User: Which surface of the flagellar protein FliS does this 81-residue minibinder cover?

Target: MSTAYSSAISAYRKATTAVPPLSAVVLLYDEVLNSVVHAACHVRDKEFEQAHVRTQKAVTILKGLRQNLDMEAGGEVSEQLLDTYSKNILALNTTIGKKDAVERYKSIAAGLLELRNAWSKMTPFSERDADMLFIDIDGTREDTPATAGSAV

Starting binder: SMTFEEFRKTILNPAVRKNGNGIAYLADLISKLEEQLEDPDIDEEERERLEEQLEAAYEFAVRLHEGALKFYRRVILGEDD

Folding the sequences together gives this model.
């Protein structure tokens, strides 16, 4: 693969400057995921002003991703992404104040993580694991005695 | 010889209608093409066909979010356009 892939794909990427744009997509998704995880941690700790700040950072980035979609070139794929970004923006903006807010943030992050990992397969970045993404939200798991589930 | 529009209409749009996740399908397609190109026994015609399809797939992915690098630099890194 490396010889055929390197010669054909490297030339294409260099000619179109493709590698940095695809890597930038992954990095933007990572900033969203990090912001959502931090928002969940802040809600868990009853730090609601900080949770709002982190939530709005995620919303801002998602709005930028939505605005930068090429709807003509992408067709139905772009329509699908547009819908995904819009639904996640709404979900984020309606999460603070809910009694299950932490679980809502995790559900949002899980869905976006699936998309992030799909994009990452087209870049040098590795896929990220959901358990590792949520470790900071479930940080009490590391700072507490072993859970009853672990003992069984 | 596969054009960008041909790739979108004949491969991606049907897959999105059937499976609903266009980016996941695109990534999986790219992975499969790269795996097939690792086979040293494919003939030259098949290799060229696979390479053209792989190039079209990457071109499509870039076109979806063509402005993402500039947006990242401006908003995340704080750089001027």

Advisor: It covers a largely hydrophobic stretch of the target's helices, including L22, L28, V77, W119 and M122, plus the loop from L69 to G75. All structures and outcomes here are computed predictions, with no binding measurements behind them.

User: Is the binder mutant F71->Q worse at binding than the starting design?

Advisor: No, they're predicted to be comparable. The phenylalanine, in helix 4, rests against target L28, I61 and G64. Glutamine still touches L28 and G64, and hydrogen-bonds to target N68 and the backbone of I61 and L65, perhaps offsetting the lost ring. The starting design remains the current lead.

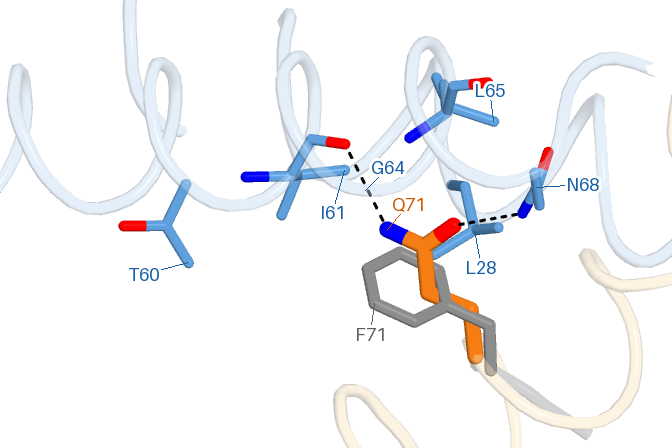
F71->Q near target L28, I61, G64 and N68, with the old side chain gray, the new one orange and target residues blue. Dashes in these pictures mark polar contacts in a single prediction; only those that persist from model to model count as bonds in the text.

User: Can F60->Y out-bind the current lead?

Advisor: No, the prediction is a tie. Either ring, in helix 3, lies against target G74 and V77. Tyrosine adds a hydrogen bond to the G74 backbone, without evident benefit.

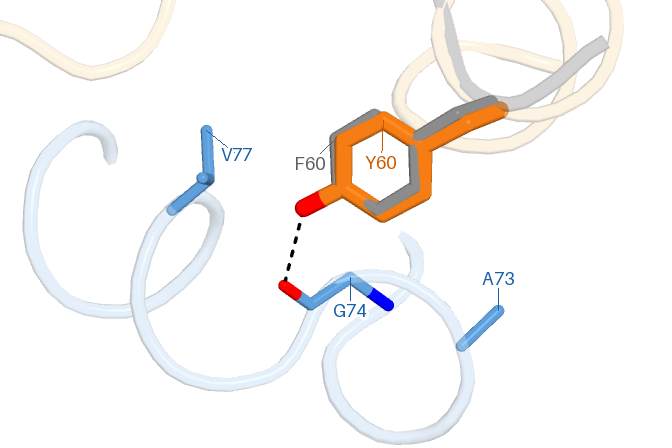
F60->Y beside target A73, G74 and V77.

User: Give a verdict on H65->M: tighter, looser or the same?

Advisor: The same, as modelled. This loop histidine touches target V25, L65, L69 and W119 and hydrogen-bonds to Y85. With methionine the binder shifts, and the side chain meets target L22, W119 and M122, so one set of contacts may replace another.

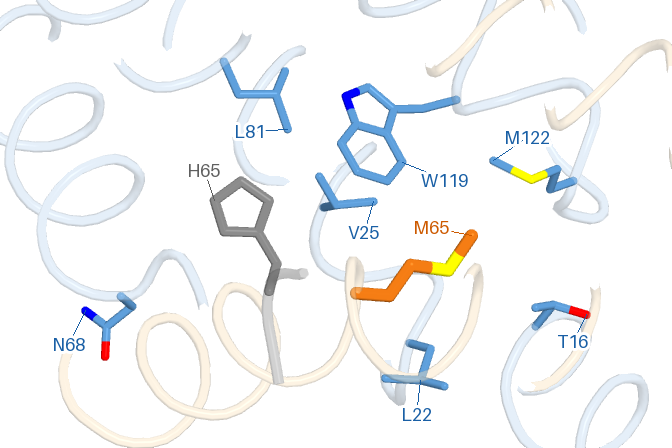
H65->M among target L22, V25, W119 and M122.

User: Should L64->D be avoided?

Advisor: Yes, predicted binding drops sharply. The leucine, ending helix 3, nestles against target G74, V77 and W119 while its backbone bonds to that of D70. With aspartate the binder cannot be placed reliably, plausibly because burying a charge there is costly.

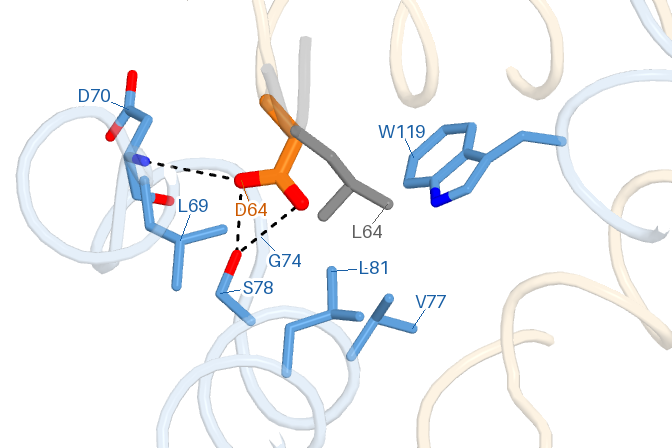
L64->D with target D70, G74, V77 and W119.

User: Does F60->R bind worse than the current lead?

Advisor: Yes, it's predicted to be far worse. Arginine gives up the ring's contacts with target G74 and V77 and finds no lasting partner. The binder shifts, and helix 1 loses contacts with target A73 and E76. Since tyrosine is tolerated, this spot seems to favor an aromatic ring.

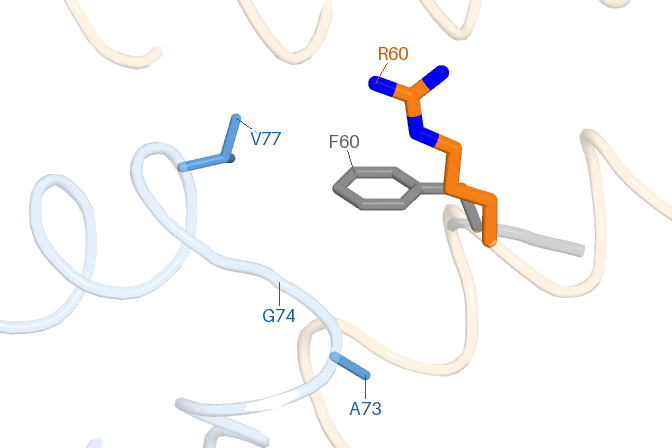
F60->R beside target A73, G74 and V77.

User: Can A24->I with E44->P out-bind the current lead?

Advisor: Yes, it's predicted to, and this mutant becomes the current lead. In helix 2, alanine only grazes target A118, whereas the larger isoleucine reaches target E114. Binder position 44, in helix 3, has no stable contact before or after. Added packing may help, as might proline's rigidity, but neither mutation is tested alone.

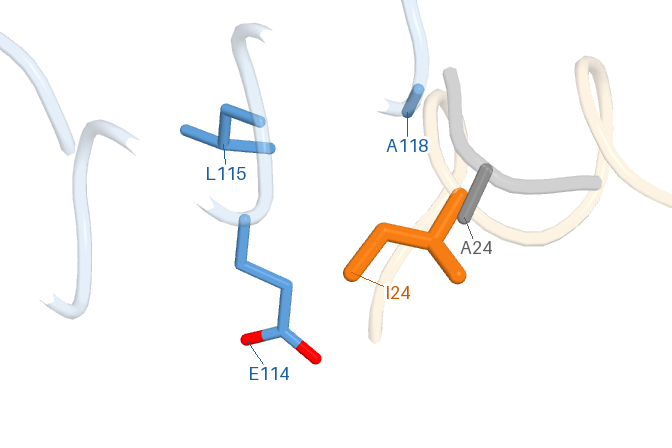
A24->I near target E114, L115 and A118.

User: What's the verdict on Y58->P with V62->I?

Advisor: Looser, by prediction. Both helix 3 positions keep their partners: target M122 for 58, and target P21 and L22 for 62. Those contacts don't explain the loss. Proline may distort the helix, though the two effects can't be separated.

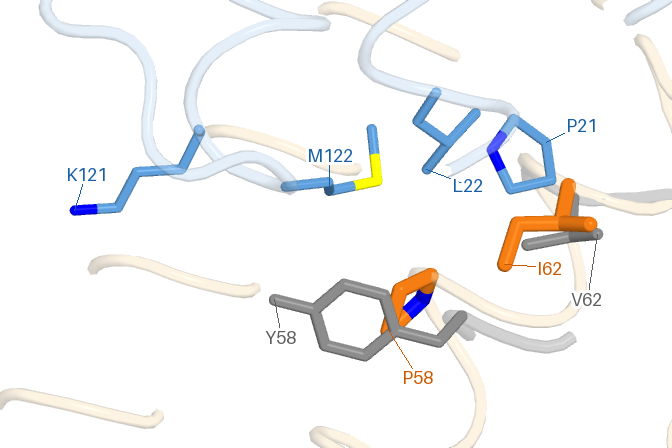
Y58->P and V62->I with target P21, L22 and M122.

User: Should D28->Q be avoided?

Advisor: Not necessarily; it's computed to be neutral. The aspartate in helix 2 forms a salt bridge with target K121, while glutamine has no persistent contact. That bridge therefore looks dispensable.

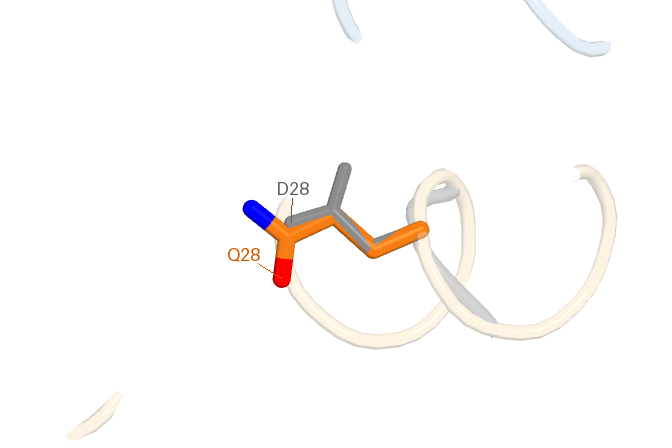
D28->Q, with the old binder laid onto the new pose.

User: Is N13->Q worse at binding than the current lead?

Advisor: No, their predicted binding is comparable. Both amides lean from helix 1 onto target E76, and the extra length finds nothing new.

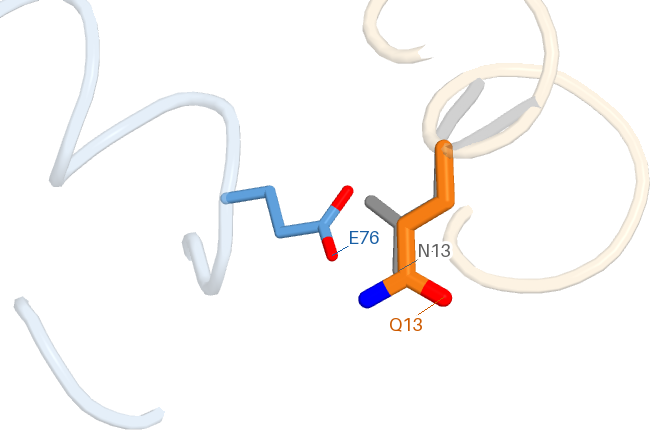
N13->Q beside target E76.

User: Can L69->E out-bind the current lead?

Advisor: No, it's expected to tie. This binder leucine in helix 4 touches target V19, P21 and A24, and glutamate keeps only V19. A new salt bridge between binder R63 and target D70 may compensate.

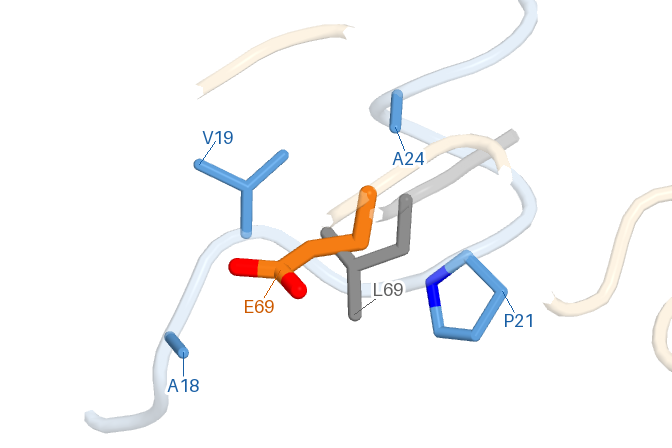
L69->E near target V19, P21 and A24.

User: Is E79->Q tighter, looser or the same?

Advisor: The same, in the prediction. Neither side chain engages the target steadily from the binder's terminal loop, so this charge probably matters little.

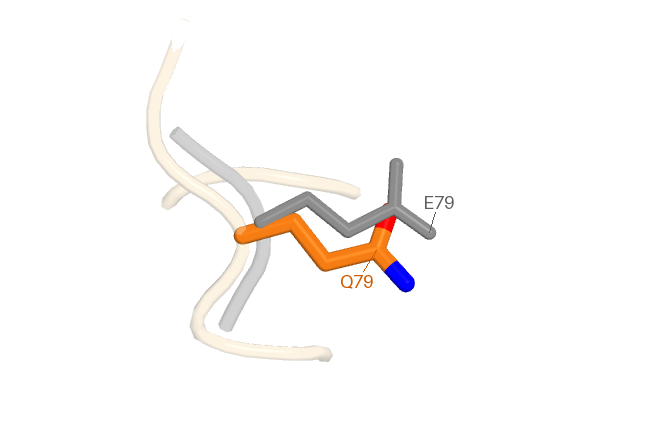
E79->Q, with the old binder superimposed on the new pose.

User: Should N13->D be avoided?

Advisor: No, it boosts predicted binding and joins A24->I and E44->P in the current lead. Like asparagine, aspartate rests on target E76, but it also hydrogen-bonds to that residue's backbone, and binder V16 gains contacts with target E76, V77 and Q80. This closer fit, absent with glutamine, may outweigh the repulsion between the two neighboring acids.

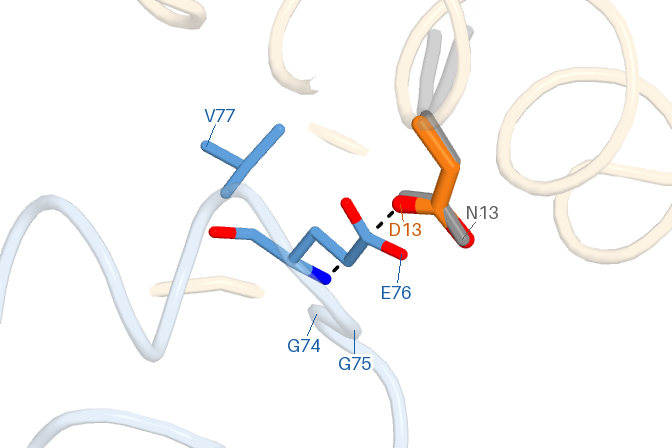
N13->D near target G75, E76 and V77, with the old binder laid onto the new pose.

User: Does R8->D with Y58->L bind worse than the current lead?

Advisor: Yes, far worse, as modelled. The arginine in helix 1 bonds to the backbone of target A73 and lies along G74 and G75, which aspartate merely brushes. The tyrosine touches target K14, A18 and M122, while leucine holds none of them. Either loss, or both, could be responsible.

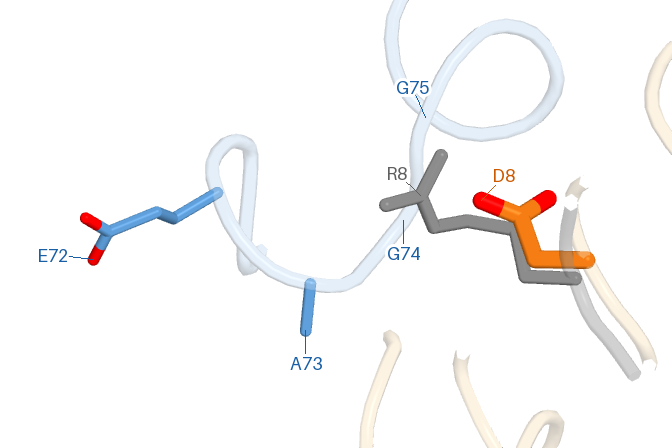
R8->D beside target A73, G74 and G75.

User: Can R8->K with E66->P out-bind the current lead?

Advisor: No, they're predicted to tie. Lysine bonds to the target backbone at E72 instead of A73. Proline, at the start of helix 4, touches target D70 and removes a like charge beside it. Binder D13 loses its backbone bond to target E76, so gains and losses may cancel.

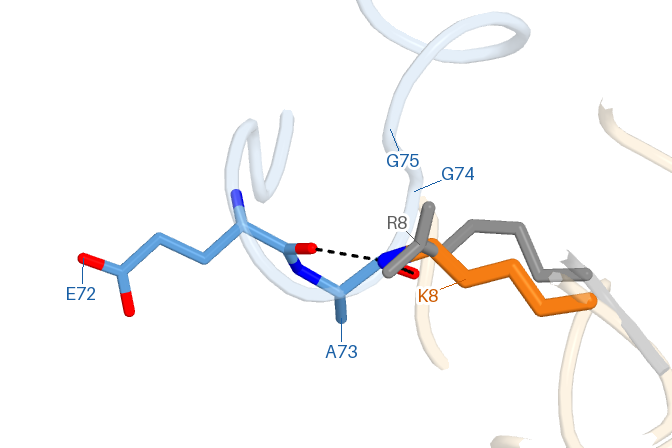
R8->K near target E72, A73 and G74.

User: And the verdict on R8->K with G67->K?

Advisor: Predicted binding is looser. Binder K8 bonds to the backbone of target E72 and A73, without arginine's packing on G74 and G75. In helix 4, K67 presses against target N68, which glycine hardly reaches, and binder L64 loses contact with target L69. The previous tie casts suspicion on G67->K, but E66->P could be masking a cost of R8->K there.

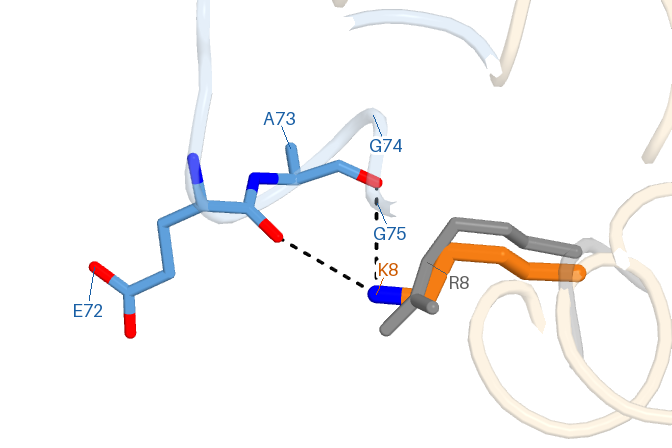
R8->K alongside target E72, A73, G74 and G75.

User: Should I23->L be avoided?

Advisor: Not necessarily; its predicted effect is neutral. In helix 2, isoleucine contacts target V77, L81 and W119, while leucine contacts target L115, A118 and W119. This hydrophobic patch apparently accepts either shape.

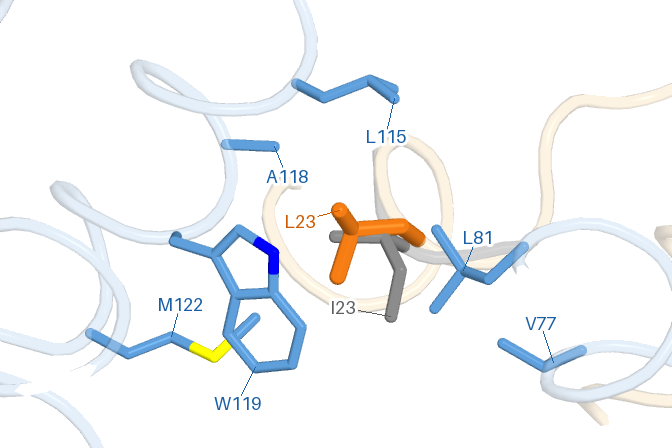
I23->L among target V77, L81, L115, A118 and W119.

User: Which design comes out best overall?

Advisor: The one carrying N13->D, A24->I and E44->P, which is predicted to bind better than the start, with a confidently modelled interface.

Final binder: SMTFEEFRKTILDPAVRKNGNGIIYLADLISKLEEQLEDPDIDPEERERLEEQLEAAYEFAVRLHEGALKFYRRVILGEDD

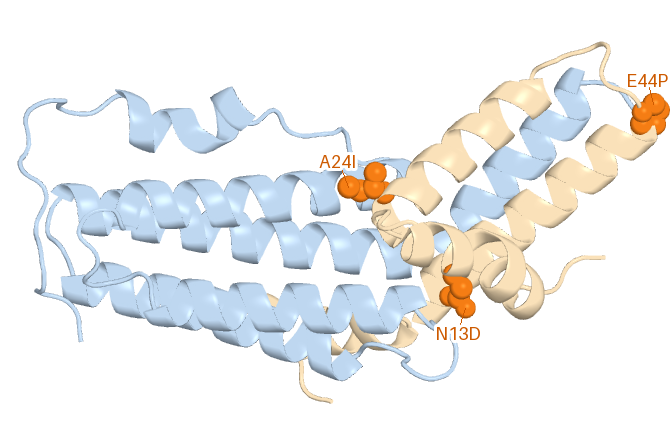
The final complex, with the target pale blue, the binder pale orange and the side chains that differ from the start as orange spheres.

User: What does this target want from a binder?

Advisor: The predictions favor a hydrophobic center: binder L64 and an aliphatic residue at 23 against target W119, and an aromatic ring at 60 over target G74 and V77. Around it, they favor aspartate at binder 13 by the target's E76 backbone, and binder I24 and P44 as a pair. A long, positive hydrogen-bond donor at binder 8, tyrosine at 58 and glycine at 67 look worth keeping, although that evidence comes from paired mutations.

Binder positions 28, 69, 71 and 79 tolerate the polar replacements tried, and 65 accepts methionine. The changes to avoid are those predicted to weaken binding: above all aspartate at 64, arginine at 60 and R8->D with Y58->L, followed by Y58->P with V62->I and R8->K with G67->K.